The target was a cupin from Minwuia.

Target sequence: MDRNAFEAGLARDGFDNAGVREMPPGCHNDAHAHDFEVRALVLEGHITVACADETRECGPGDVLTMAADREHTEDVGADGLKFIVGRKYG

Starting nanobody, numbered sequentially along its chain: QVQLQESGGGLVQAGGSLRLSCAASGSSISNQLAGWYRQAPGKQREFVAISWGGNTNYAGSVKGRFTISRDNAKNTVYLQMNSLEPEDTAVYYCNVQLAFGEYWGQGTQVTVSA

A model of the two together, with the target as the first chain:
Amino acid sequence: MDRNAFEAGLARDGFDNAGVREMPPGCHNDAHAHDFEVRALVLEGHITVACADETRECGPGDVLTMAADREHTEDVGADGLKFIVGRKYG
Amino acid sequence: QVQLQESGGGLVQAGGSLRLSCAASGSSISNQLAGWYRQAPGKQREFVAISWGGNTNYAGSVKGRFTISRDNAKNTVYLQMNSLEPEDTAVYYCNVQLAFGEYWGQGTQVTVSA
């Protein structure tokens, strides 16, 4: 997805744009949940997100979504991760 | 949700040492990306040290003097600060980073006098 279109969609749909974030290669986060809904656009690198019933690997141009309170794990690929994160509360 | 509480700050003379602790509650941080940042008056918050999956990385200005470590049984991250200099004076913050969010402590003051 085009970055400008993604960010415009965040604004239109009431997401706070947390901006560009980076995570180091090989980073792993154990199962957790947040009280906000997520939309994220991968700019560089890869991330694998796993829930109880599905696993998604996202690379450059992919959009990842996560419902509020849905438990998941996160694994950053060997090439690291650079992405835009949007959060929507309540 | 994770709550983070720093301790171990204080006043110390140049050349001295301090050990900061960051105790986590609410969930385990043993595998999470955890680190330390600092903010001196009038400056932006800056990176100090980070730990993940047995890896560590340090800001150049503290490398060789500071050591990040963990005690998973106590759900705690430490920052051992040796050979302190007046330029290390700042509020030190513990941080846990997840992909979509992060947690910060309230900070602990470190003051290094000449």

All structures and binding outcomes below were predicted by computer, and none was measured.

The first mutant combined Gln32Lys in the binder's CDR1 with Ala99Trp and Tyr103Ile in CDR3. Gln32 had rested against the target's Asn29, and Tyr103 had grazed its Ala33. Ala99 had packed against the target's Glu74 and Phe83, with backbone hydrogen bonds to Arg21 and Glu74. The mutant came out far behind the starting design in the prediction, with no reliable binding mode. Tryptophan may have been too bulky for alanine's place, though any of the three substitutions could have contributed.

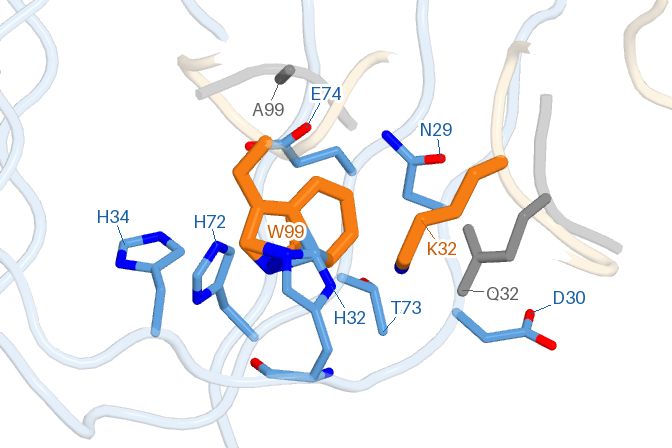
Ala99Trp and Gln32Lys near the target's Asn29, His32 and Glu74, with old side chains gray, new ones orange and target residues blue. The close-ups each come from a single predicted structure, whose polar contacts are dashed; the discussion ignores those that don't recur across predictions.

Next came Asn31Ser in CDR1 and Gly101Asp in CDR3. Asn31 had packed against and hydrogen-bonded to the target's Asp30, while Gly101's backbone had bonded to its Arg21. In the prediction this pair came out ahead, and both substitutions were kept. Ser31 touched the target's His28 and hydrogen-bonded to the backbone of Asp30. Asp101 preserved the Arg21 bond and added packing against Phe36. Either the short hydroxyl side chain or the added CDR3 contact could explain the gain.

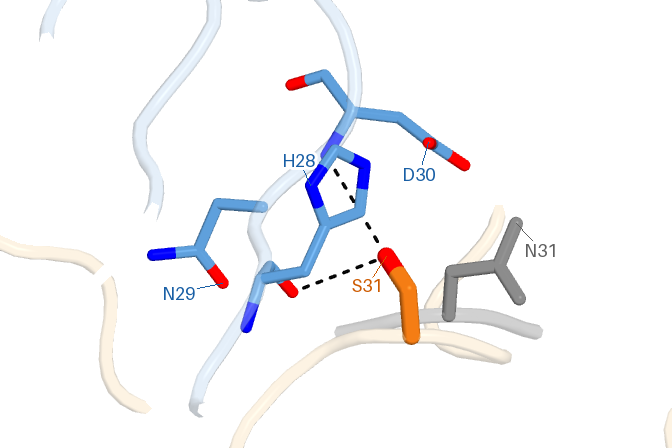
Asn31Ser beside the target's His28, Asn29 and Asp30.

Trp52Tyr and Gly54Glu in CDR2 were then tried with Leu98Gly in CDR3. Trp52 had lain against the target's Pro24 and Cys27 and hydrogen-bonded to the backbone of Pro25, whereas Gly54 had no lasting contact. Leu98 had packed against the target's Asn29 and His32. The prediction put this mutant far behind the best design so far. Tyr52 touched Gly26 and Cys27 but lost both proline interactions, Glu54 stayed clear of the target, and Gly98 kept only a backbone bond to Arg21. Losses in two loops probably outweighed the small gains elsewhere.

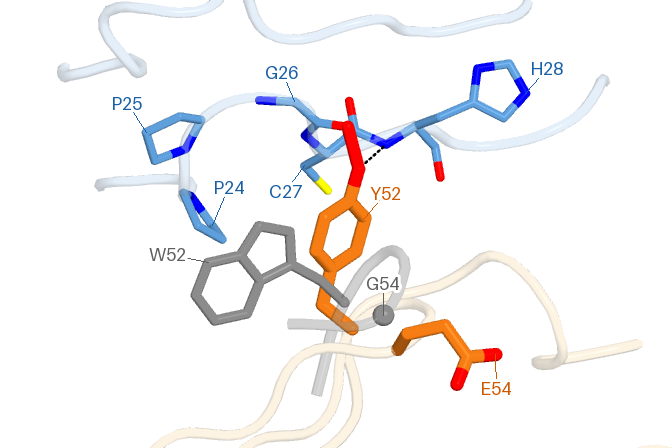
Trp52Tyr and Gly54Glu, with the target's stretch from Pro24 to His28.

Leu98Asn, on its own, put a polar side chain of similar size where leucine had met the target's Asn29 and His32. It came out behind in the prediction. Asn98 kept the same partners, and the binder's Gln97 and Phe100 each gained one, but Ser31 lost its bond to the target's Asp30 backbone. That loss, or poorer hydrophobic packing in this version of the loop, may have been the cost.

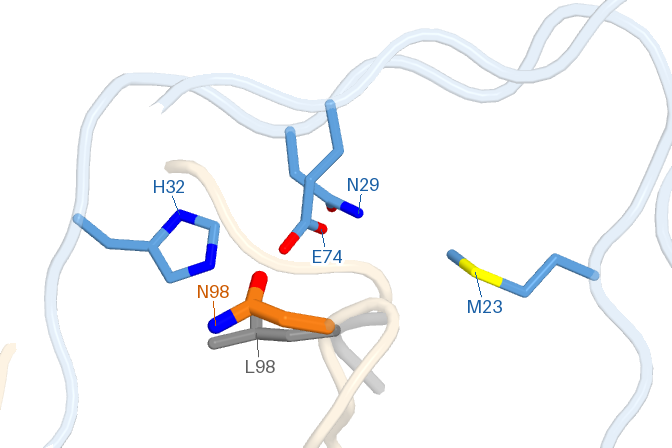
Leu98Asn among the target's Met23, Asn29, His32 and Glu74.

Phe100Leu altered the CDR3 residue with the most extensive contacts. Its ring had sat among the target's His34, Val38, Leu64, Glu74, Phe83 and Val85, and its backbone had bonded to Arg87. This mutant fell far behind in the prediction and could not be placed dependably on the target. Leucine is hydrophobic too, but probably lacked the size and flat shape to fill this pocket.

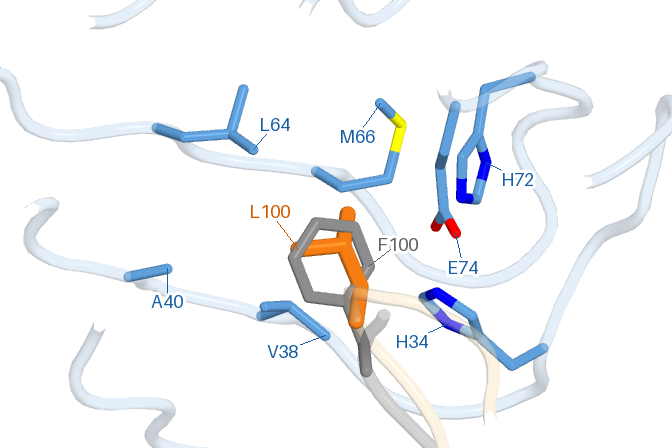
Phe100Leu with the target's His34, Val38, Leu64 and Glu74.

The following mutant joined Gln32Met, Leu98Asn and Ala99Val. Gln32 had only brushed the target's His28 and Asn29. Leu98 had packed against its Asn29 and His32, and Ala99 against Glu74 and Phe83. Together they came out ahead in the prediction, and all three were carried forward.

Val99 reached the target's Met23 and Ile47 as well as alanine's packing partners, and the binder's Leu33 also picked up Met23. Met32 remained marginal, Asn98 kept leucine's packing, and both 98 and 99 gave up their backbone bonds to Arg21. Valine plausibly filled hydrophobic space that alanine had left empty, though its share was not isolated. Leu98Asn had lost ground alone, so it was either offset or better suited to its new neighbours.

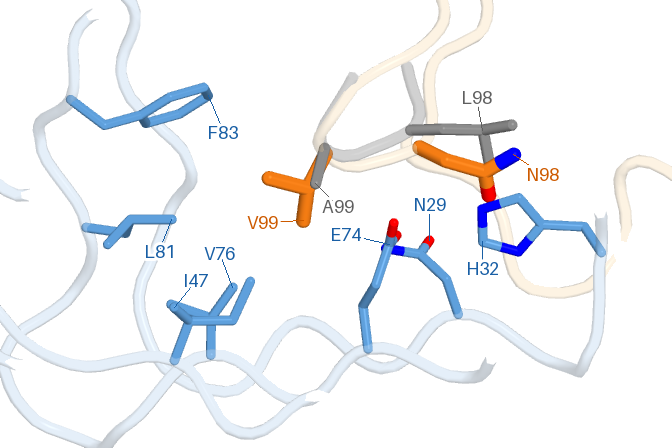
Ala99Val and Leu98Asn near the target's Asn29, His32, Ile47, Glu74 and Phe83.

Trp52His was paired with Asp101Leu. The tryptophan had held the target's Pro24, Pro25 and Cys27, and the aspartate had leaned on its His34 and Phe36. Far behind in the prediction, the mutant yielded no trustworthy complex. Histidine offers less ring surface to a proline, and leucine removed a charge, so either could have been responsible.

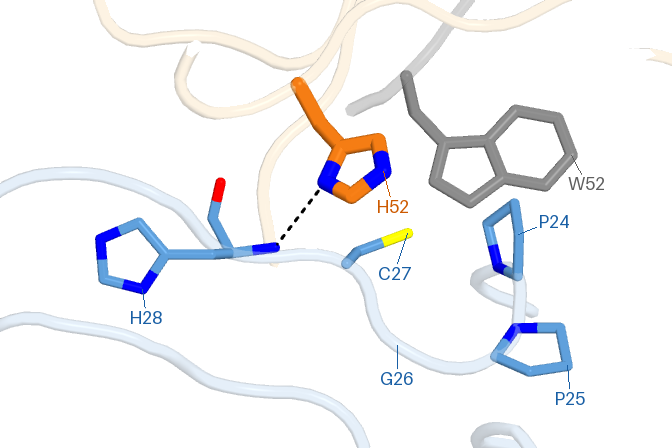
Trp52His beside the target's Pro24, Pro25 and Cys27.

Phe100Asn and Glu102Pro both changed CDR3. Phe100 now packed against the target's Val38, Ala40, Leu64, Glu74 and Phe83, while Glu102 just reached its Arg21. The pair came out far behind in the prediction, without a convincing docked arrangement. A small amide is a poor match for a largely hydrophobic pocket, and proline may also have distorted the loop.

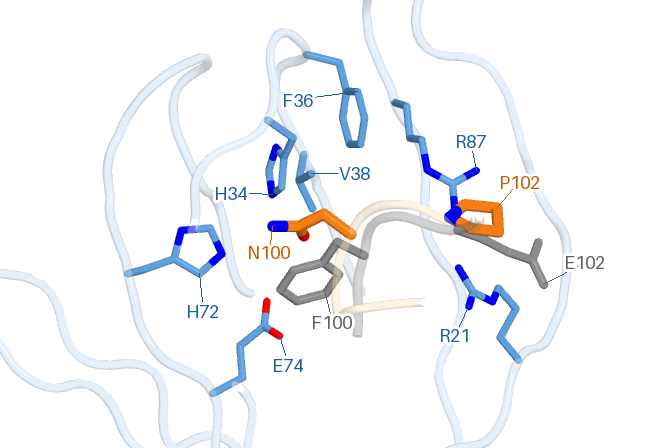
Phe100Asn and Glu102Pro, laid onto the earlier design's pose, with the target's Arg21, Val38, Glu74 and Arg87.

Ser31Gly removed the side chain that had packed against the target's Asn29 and Asp30 and bonded to the Asp30 backbone. The prediction left it far behind. Gly31 only skimmed this stretch, although the binder's Val99 gained a backbone bond to Arg21. Losing the hydroxyl, along with glycine's extra flexibility, probably loosened CDR1's hold.

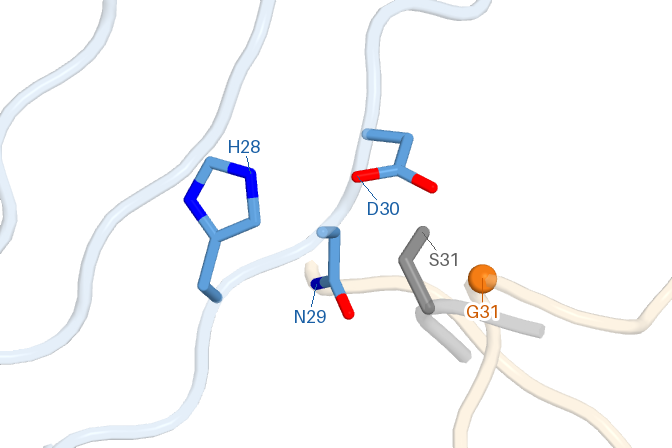
Ser31Gly with the target's His28, Asn29 and Asp30.

Trp52Asp and Phe100Trp changed two aromatic residues at once, the first lying on the target's Pro24 and Cys27, the second in the pocket by its Val38, Leu64 and Phe83. This mutant also landed far behind in the prediction, and its position on the target was uncertain. Aspartate cannot supply a broad nonpolar face, and tryptophan may have overfilled the pocket.

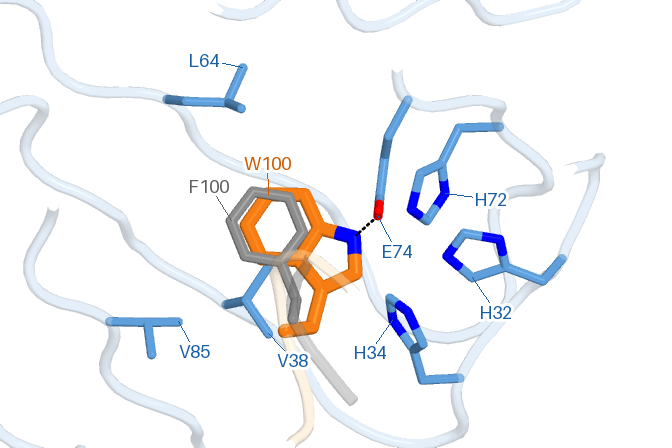
Phe100Trp among the target's His34, Val38, Leu64, Glu74 and Val85.

Val99Thr, Phe100Ile and Asp101Pro rewrote consecutive CDR3 residues, which had touched the target's Met23 and Ile47, its Phe83 pocket, and its His34 and Phe36, respectively. They came out far behind in the prediction, with no credible binding geometry. Added polarity at 99, the missing ring at 100 and a constrained backbone at 101 were all possible causes.

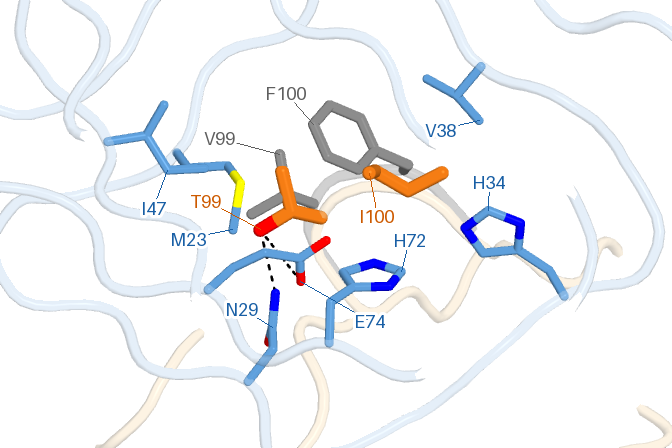
Phe100Ile and Val99Thr near the target's Met23, Val38, Ile47 and Glu74.

Phe100Tyr added just a hydroxyl to the ring that sat against the target's Val38, Ala40, Leu64 and Phe83. In the prediction it came out far behind, and no well-defined complex emerged. Burying a hydroxyl requires both room and a hydrogen-bond partner, and the pocket may have lacked either. Taken with the leucine result, this suggested a close fit to phenylalanine.

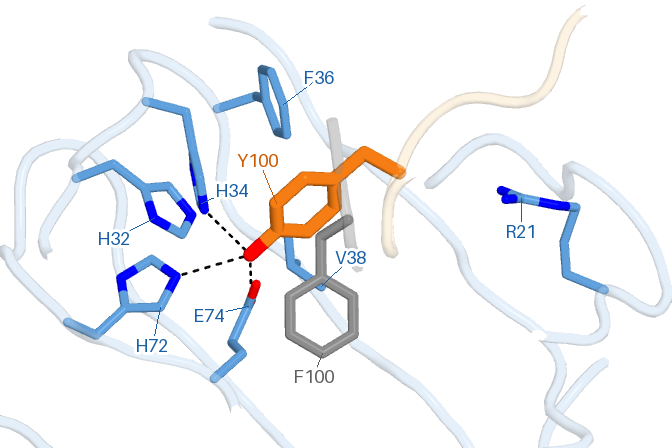
Phe100Tyr with the target's His34, Phe36, Val38 and Glu74.

Asn57Glu changed a CDR2 residue that had made no persistent contact with the target. The mutant came out ahead in the prediction and became the best design so far. Glu57 made no persistent contact either, so direct interactions did not explain the improvement.

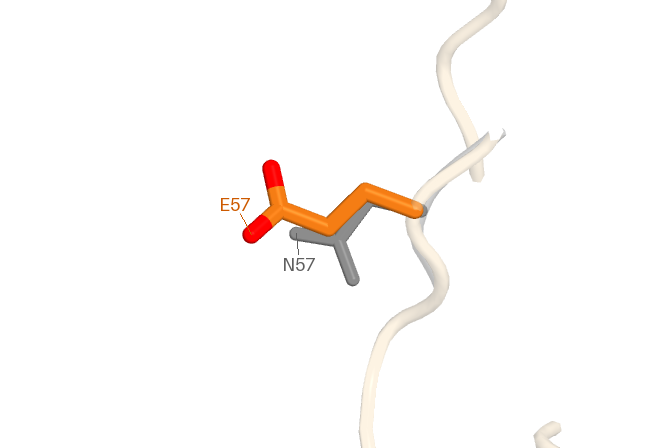
Asn57Glu, with no target residue close enough to be drawn.

Ser31Gly was then tried in the design carrying Glu57. Here the serine had packed against the target's Asn29 and Asp30 and hydrogen-bonded to both. It came out behind in the prediction, though by less than before. Gly31 used its backbone to bond to Asn29 and to the Asp30 backbone, which may have softened the loss of the side chain.

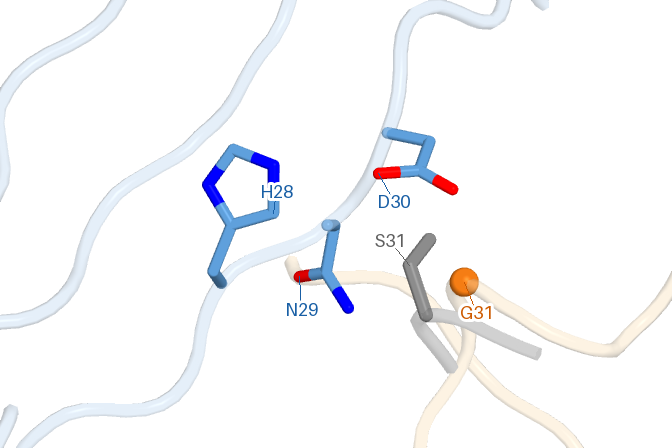
Ser31Gly next to the target's His28, Asn29 and Asp30.

Trp52Leu, made alone, replaced the ring that had covered the target's Pro24 and Cys27 and bonded to the Pro25 backbone. The prediction placed it far behind. Leu52 kept both packing partners but could not form the hydrogen bond. The binder's Ser31 and Asn98 lost bonds to the target's Asn29, Leu33 left Pro24, and Asp101 came close to the similarly charged Glu74. Tryptophan's broad ring and its NH group therefore seemed to help seat the whole interface.

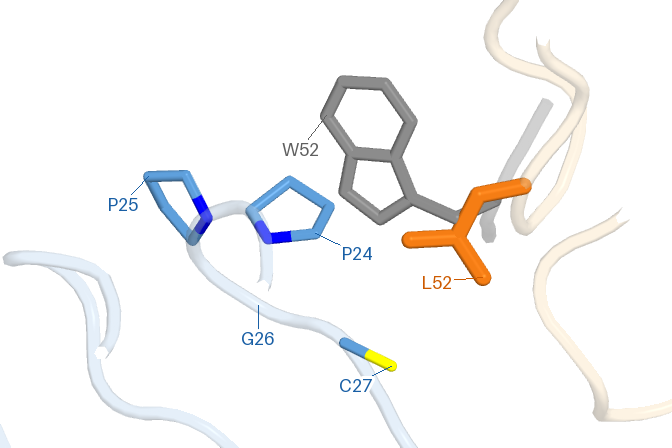
Trp52Leu against the target's Pro24, Pro25, Gly26 and Cys27.

Met32Ser shortened a CDR1 side chain that had only grazed the target's Asn29. This mutant came out behind in the prediction. Ser32 grazed the same residue, so local contacts offered no explanation. Elsewhere the binder's Gln1 and Val99 gained hydrogen bonds, but Asp101 again approached the target's Glu74, a possible source of repulsion.

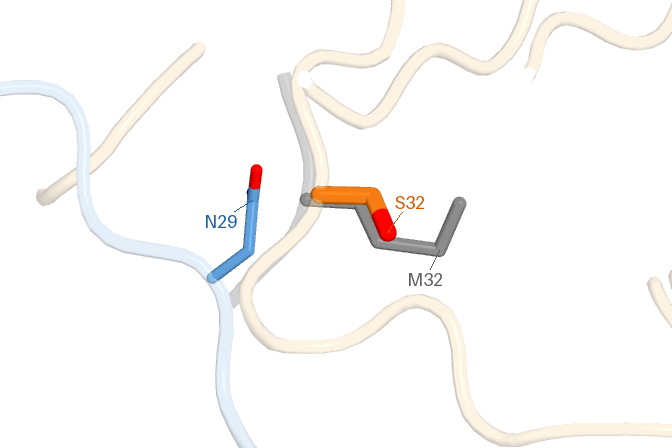
Met32Ser near the target's Asn29.

Val99Tyr put an aromatic ring where valine had nestled among the target's Met23, Ile47, Glu74 and Phe83. It came out far behind in the prediction and found no reliable placement. The space was probably too small for a ring, consistent with the earlier mutant containing Ala99Trp.

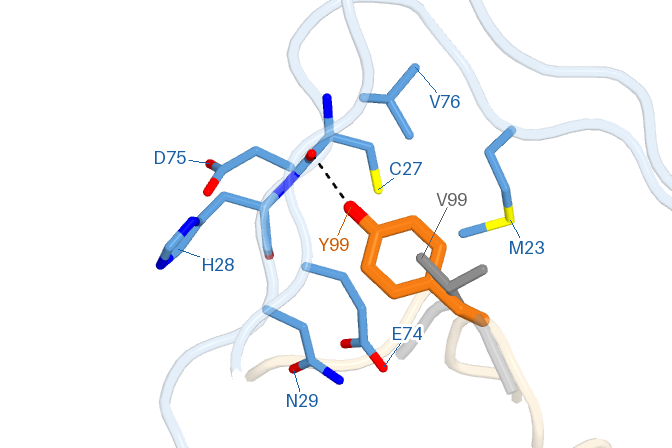
Val99Tyr with the target's Met23, Asn29, Glu74 and Val76.

The best design overall carried Asn31Ser, Gln32Met, Asn57Glu, Leu98Asn, Ala99Val and Gly101Asp. It came out far ahead of the starting nanobody in the prediction, with a confidently modelled interface.

Final sequence: QVQLQESGGGLVQAGGSLRLSCAASGSSISSMLAGWYRQAPGKQREFVAISWGGNTEYAGSVKGRFTISRDNAKNTVYLQMNSLEPEDTAVYYCNVQNVFDEYWGQGTQVTVSA

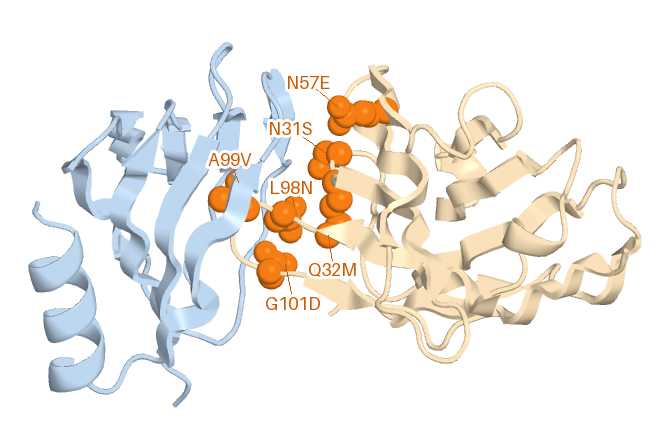
The whole final complex, with the target pale blue, the binder pale orange and the side chains that differ from the start as orange spheres.

Against this target, the predictions favored a hydrophobic core supplied by CDR3: phenylalanine at binder position 100, in the pocket formed by the target's Val38, Ala40, Leu64, Phe83 and Val85, and a compact nonpolar residue such as valine at 99, against its Met23 and Ile47. They also favored tryptophan at binder position 52 for the target's Pro24 and Pro25, and serine's small hydroxyl at 31 for its Asn29 and Asp30.

Around these anchors, the binder's Leu33 packed against the target's Met23 and Pro24, Asn98 bonded to Asn29, and Asp101 rested on His34 and Phe36. The target's Arg21 was met by a hydrogen bond from the binder's Gln97 and a salt bridge from Glu102, though neither was tested alone. Met32 and Glu57 were preferred in the binder for reasons their contacts did not reveal. The predictions argued against large rings at 99, glycine at 31, and replacing Trp52 or Phe100, where even a substitution as conservative as Phe100Tyr came out far behind.